# Nanobody design against glycine cleavage system protein H

Target, glycine cleavage system protein H from Hydrogenophilus: MQTTNAIADDRIYLPTHQWLQPEGEGLWRMGITPFAAEQLGDVVFVELPDREVRVNEDETLFVVESVKTASDVPAPVDLEVLDVNRALHDHPEWLNEAPLHHWIVLFRAEKPIDPEKCLTAETYAQRIAAER

Starting nanobody, numbered sequentially along the chain: QVQLQESGGGLVQPGGSLRLSCAASGTLSSKSVLGWYRQAPGKERELVASIMGDTLPNYAESVEGRFTISRDNVKNTLYLQMNSLKPEDTAMYYCRDSRSESWGQGTQVTVSS

A model of the two together, with the target as the first chain:
């Protein structure tokens, strides 16, 4: 458990501590990393966006609240929300238990995902190690 | 860390075609995001196409339907096929892998009537 540096290599990562997993045809699943969950502490609420809304890059896409703080998670690109993981409304603690297994938003990217803003699993792990 | 080198630019008439190449010093990764950017004089660099793994690529609206990003894992090369070129496509073109820490020199595309 304490080695939350285990990072899945089937997806890319953002410096803001989210992961993006491609679904094809411009579709992406998004969640938070184990490092983000660790920094937040016990997650008590996830404020999910409505389906079919459009969100511009850097605007708040969803909010994760913990016993310690709330974290606004920005949209990584201009996007349309296609679906949200409603189970997280009833089970926000799943983000602490298995953040890599519980996606939060499924979206359609309206612009290309920028390689310069993305980190591979290896690069993300190195960044996390430096932040400790 | 991978190093990338752009080539294939040149002077072409409107409506023409070019294929840009981006040779990698190591293996192109299916686990990173690969992309092509362009920068016209006095303008900011903009991303025109990106691809990850076997997923379908994403394109900027200004090039959709005209440009195709692809990769050849045997040759470790990323391509940008540019068709129906317009004067507004004139720019220095750069490739990028999300593993890269710096930009290459780029390859110049000039579309003039």
């Amino acid at each position: 458990m304490q080695t939350t540096n285990a990072i899945a290599d089937d997806r890319i990562y953002l410096p803001t501590h989210q992961w993006l997993q491609p679904e094809g045809e411009g579709l992406w699943r998004m969640g938070i990393t184990p490092f983000a969950a660790e920094q937040l502490g016990d997650v008590v609420f996830v404020e999910l966006p409505d389906r079919e809304v459009r969100v511009n890059e850097d605007e708040t896409l969803f909010v994760v609240e913990s016993v310690k703080t709330a974290s606004d998670v920005p949209a990584p690109v201009d996007l349309e929300v296609l679906d949200v993981n409603r189970a997280l409304h009833d089970h926000p603690e799943w983000l602490n238990e298995a953040p890599l297994h519980h996606w939060i938003v499924l979206f359609r990217a309206e612009k290309p995902i920028d390689p310069e803003k993305c980190l591979t699993a290896e690069t993300y792990a190195q960044r996390i190690a430096a932040e400790r | 860390q991978v190093q990338l080198q752009e080539s294939g630019g040149g002077l072409v008439q409107p409506g023409g075609s070019l294929r840009l190449s981006c040779a990698a010093s190591g293996t192109l990764s299916s686990k990173s995001v690969l992309g092509w950017y362009r920068q016209a004089p006095g303008k900011e660099r903009e991303l025109v196409a990106s691809i990850m793994g076997d997923t379908l690529p994403n394109y900027a609206e200004s090039v959709e339907g005209r440009f195709t990003i692809s990769r050849d894992n045997v040759k470790n090369t990323l391509y940008l096929q540019m068709n129906s070129l317009k004067p507004e496509d004139t720019a220095m073109y750069y490739c990028r892998d999300s593993r890269s820490e710096s930009w290459g020199q780029g390859t110049q595309v000039t579309v003039s009537s």

The structures are predictions, and every binding outcome is computed from their interfaces rather than measured.

## The CDR loops and the target's P115 region

Y59D+R96H is predicted to bind much more weakly than the starting design, which remains the incumbent. Binder R96, in CDR3, lies against target P115 and forms a salt bridge with E116, while Y59, in CDR2, only grazes target P112. The variant cannot be placed reliably. Histidine, shorter and mostly uncharged, would probably lose the salt bridge, but neither change is tested alone.

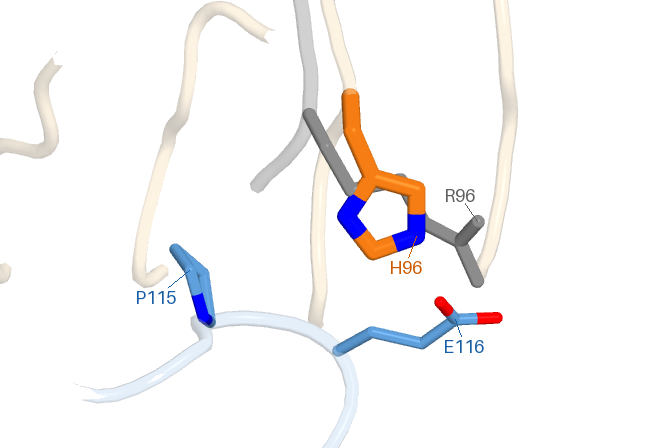
R96H beside target P115 and E116, with the old side chain gray, the new one orange and target residues blue. The close-ups each come from a single predicted structure, whose polar contacts are dashed; the text follows the consensus of the predictions, so the two can differ.

V33I is predicted to be neutral and is not kept. In CDR1, valine and isoleucine both meet a hydrophobic patch of target I12, I113, P115 and C118. The extra methyl group finds no new partner, and binder R96 loses touch with target P115.

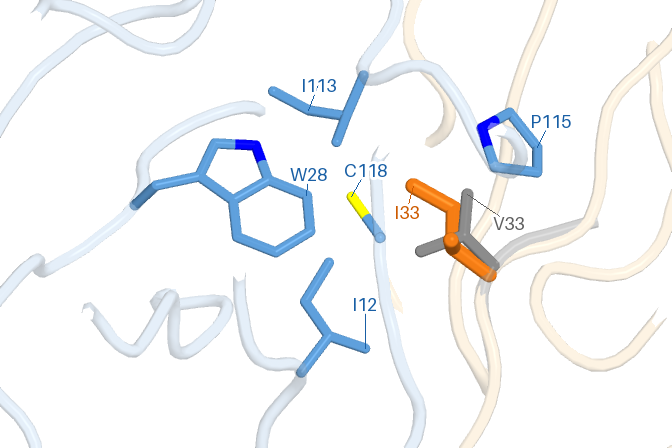
V33I with target I12, W28, I113, P115 and C118.

## CDR2 and the target's W28 patch

With M52F, predicted affinity rises sharply, and the variant becomes the incumbent. Binder M52 rests against target R11, I12, P22 and W28. Phenylalanine keeps these neighbors and also reaches D10. A rigid aromatic ring probably covers this largely nonpolar surface better than flexible methionine does.

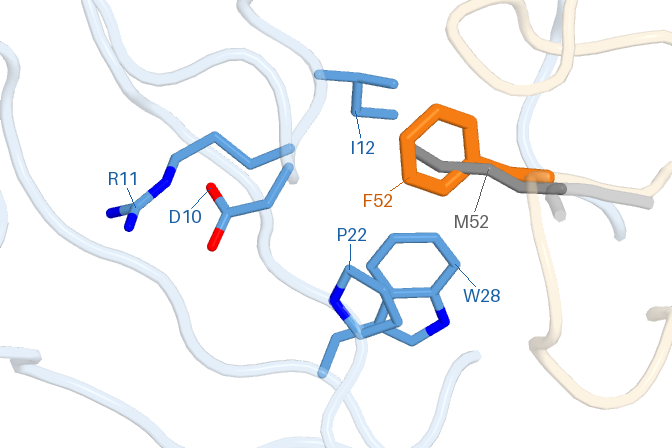
M52F with target D10, R11, I12, P22 and W28.

## CDR3 along the target's P115 to E122 stretch

S98F is expected to reduce affinity greatly and is discarded. The small binder serine sits against target P115, and with phenylalanine there, no dependable binding mode emerges. The ring may be too large for the space.

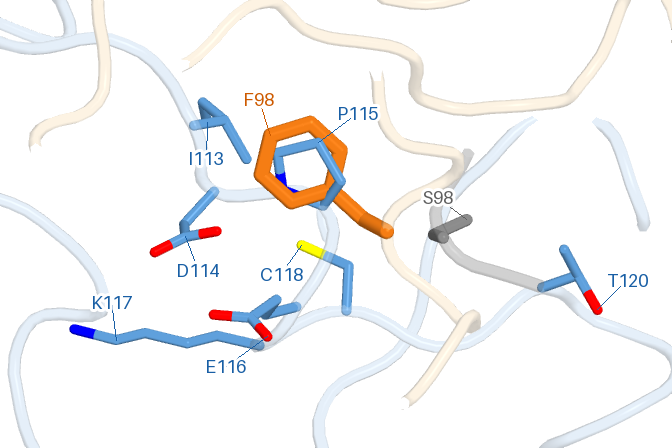
S98F laid onto the earlier design's pose, with target I113, D114, P115, E116, K117, C118 and T120.

Predicted affinity falls with R99K, so arginine stays. Both binder side chains contact target T120, and lysine adds a salt bridge to E122. That looks like a gain, so the contacts do not explain the result.

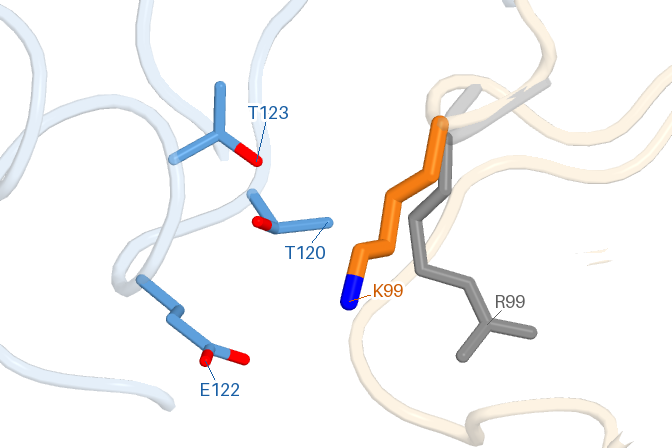
R99K with target T120, E122 and T123.

## The flanks of target P112 and P115

The modelled interface improves with N58G, which joins M52F in the incumbent. In CDR2, the asparagine leans on target P112, whereas glycine hardly reaches it. No new contact accounts for the gain. Removing the side chain may relieve crowding or let the binder backbone settle more comfortably.

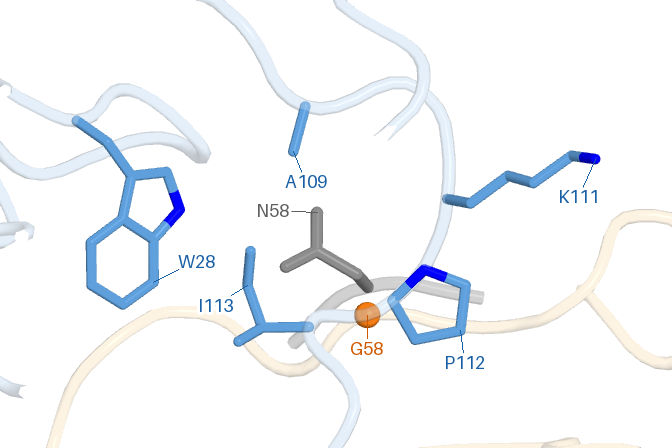
N58G with target W28, A109, K111, P112 and I113.

S98V is predicted to be strongly deleterious and is dropped. Binder S98 fits against target P115 and C118 in this incumbent, but the valine variant has no trustworthy placement. Even a modest side chain may fit poorly here if it is nonpolar and branches next to the backbone.

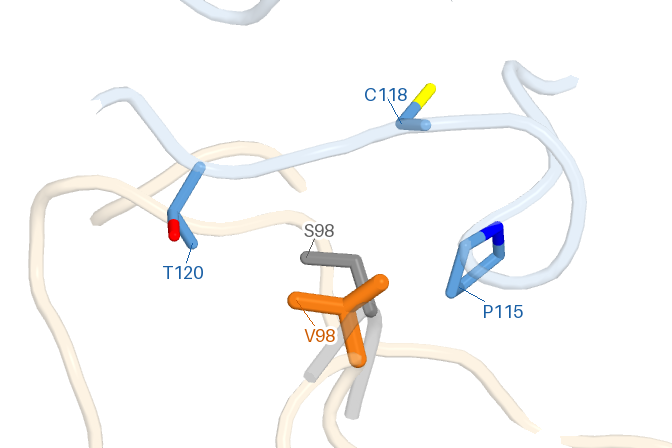
S98V with target P115, C118 and T120.

## CDR2 across the target's strands and loops

S50D+F52L is predicted to bind far more weakly, leaving the incumbent in place. Binder S50 hydrogen-bonds to the backbone of target I113, and F52 covers R11, I12, P22 and W28. The model cannot settle on a complex for the variant. Aspartate puts a charge where a hydroxyl was, and leucine gives up the aromatic face, so either could contribute.

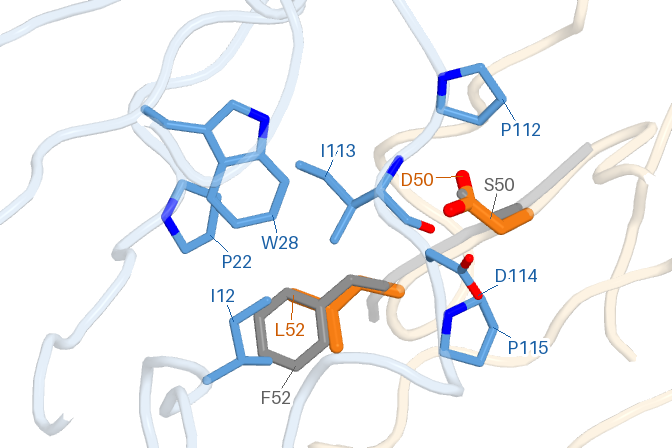
S50D+F52L laid onto the earlier design's pose, with target I12, P22, W28, P112, I113, D114 and P115.

L56Y+R99K is expected to enhance affinity, and both changes enter the incumbent. Binder L56 touches target E25 in a loop, while tyrosine lies instead over P22 and G24 in the adjoining strand, a plausible seat for a flat ring. K99 again keeps target T120 and pairs with E122. Elsewhere, binder Y37 loses its hydrogen bond to the target E116 backbone, T55 leaves target P22, and R96 leaves target P115.

R99K alone lowers predicted affinity in an earlier background, which hints that tyrosine supplies the benefit. However, L56Y is never tested alone, so the gain belongs to the pair.

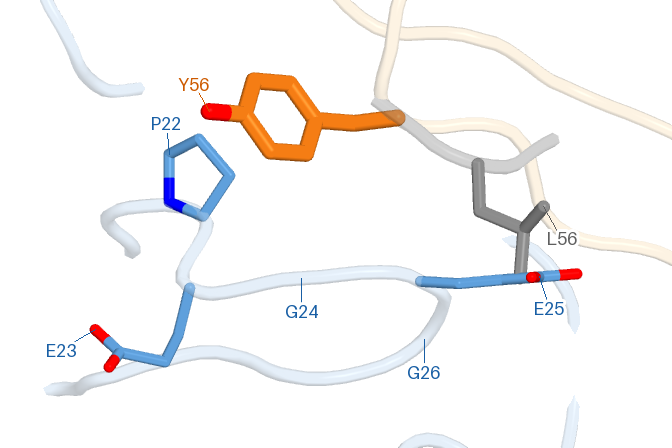
L56Y with target P22, E23, G24, E25 and G26.

## The binder face over target I113 and P115

The modelled interface deteriorates severely with G35V, which is set aside. Binder G35, at the end of CDR1, makes only glancing contact with target P115, and the valine variant yields no convincing complex. The absence of a side chain may be what lets the proline approach the binder.

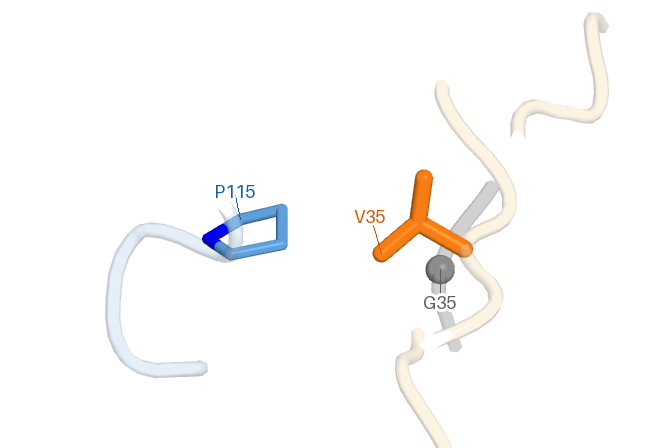
G35V beside target P115.

S50D on its own is predicted to be deleterious, and serine is retained. The binder shifts to a different pose, giving up the hydrogen bond to the target I113 backbone. Aspartate instead contacts and hydrogen-bonds to target T120, close to the like charge of E122. The original site probably suits a small neutral hydroxyl better than a carboxylate.

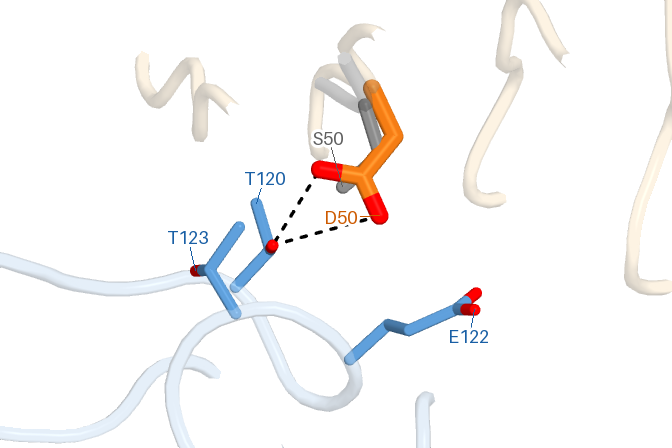
S50D with target T120, E122 and T123, the old binder laid onto the new pose.

## The rim from target G26 to T123

S98D leaves predicted affinity about level and is not adopted. Aspartate trades the serine's contact with target P115 for light brushes with P115, C118, T120 and T123. Binder K31 loses its contact and salt bridge with target D9, and V33 loses target I12. Those losses carry no evident net cost, and the position seems to tolerate a short polar side chain.

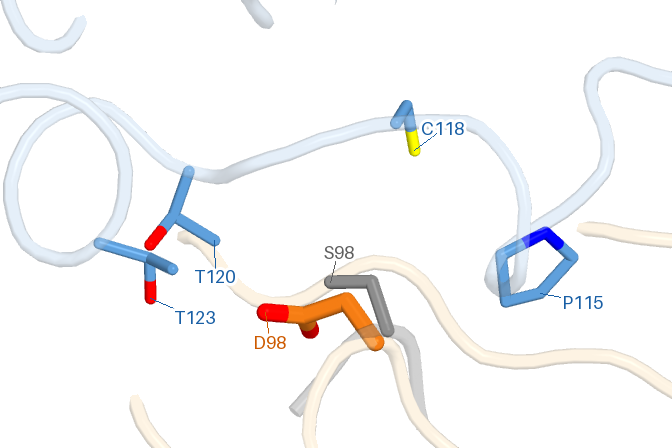
S98D with target P115, C118, T120 and T123.

Predicted affinity drops steeply with G58Y, so glycine remains. Where glycine only skims target P112, tyrosine contacts G26, W28, A109 and P112 and hydrogen-bonds to W28. Meanwhile, binder F52 loses target D10. The added contacts do not explain the drop, but together with N58G, the result suggests that bulk here disturbs the seating of CDR2.

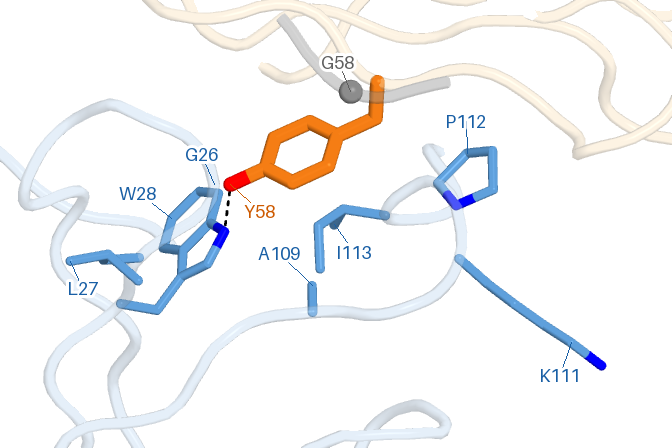
G58Y with target G26, L27, W28, A109, K111, P112 and I113.

S98V, now made in the incumbent carrying Y56 and K99, is predicted to bind much more weakly and is rejected. This time a complex can be modelled, and valine has only marginal contact with target P115, C118 and T120. Binder Y37 loses target P115, and K99 loses both T120 and the E122 salt bridge. The branched side chain appears to unsettle the contacts around it.

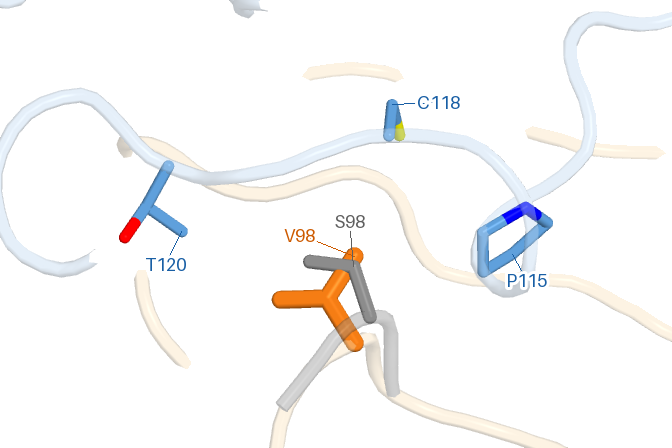
S98V with target P115, C118 and T120.

V33A+S98Y is expected to cause a large loss of affinity, and the incumbent stands. Binder V33 contacts target I12, P115 and C118, and S98 adjoins P115. No reliable arrangement is found for the variant. Alanine would cover less of the hydrophobic patch, and tyrosine adds bulk where phenylalanine fares badly, but their effects cannot be separated.

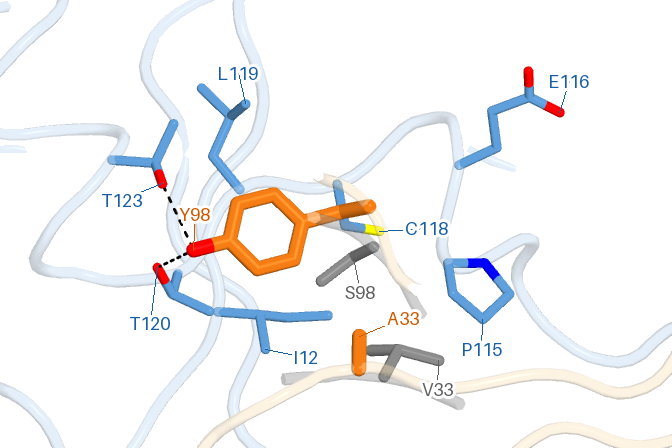
V33A+S98Y with target I12, P115, E116, C118, L119, T120 and T123.

## What the target wants from a binder

The best design carries M52F+L56Y+N58G+R99K. It has a confidently modelled interface and is predicted to bind far more tightly than the starting nanobody.

Its sequence is: QVQLQESGGGLVQPGGSLRLSCAASGTLSSKSVLGWYRQAPGKERELVASIFGDTYPGYAESVEGRFTISRDNVKNTLYLQMNSLKPEDTAMYYCRDSKSESWGQGTQVTVSS

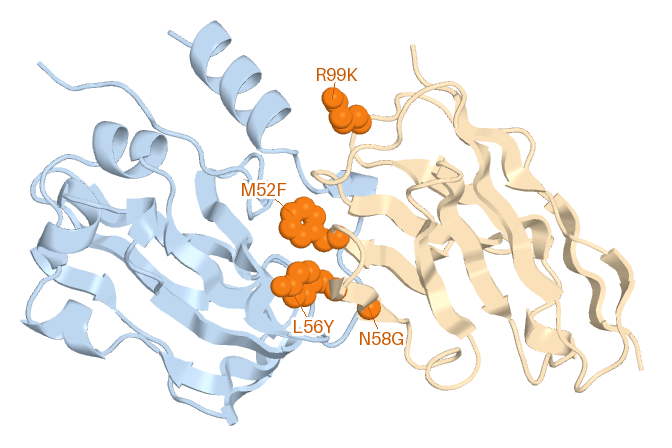
The whole final complex, with the target pale blue, the binder pale orange and side chains that differ from the start as orange spheres.

The predictions favor an aromatic ring at binder position 52, over target I12, P22 and W28, with glycine at 58. Tyrosine at 56 extends the coverage to target G24, though its support comes only from the pairing with K99.

Around target P115, they favor a snug fit: valine or isoleucine at binder position 33, glycine at 35, serine at 50 for the I113 backbone, and a short polar residue at 98. The framework also contributes, although it is never varied. Binder Y37 hydrogen-bonds to target D114, L47 meets P112, D114 and P115, and W103 rests against E116.

Basic binder residues answer the target's acidic ones, with K31 facing D9, R96 facing E116 and K99 facing E122. A salt bridge alone does not guarantee a predicted gain, as R99K shows.

The predictions argue against valine at binder position 35, aspartate at 50, a large ring at 58, and valine or aromatic residues at 98. At these positions, leaving the target room appears to matter more than adding contacts.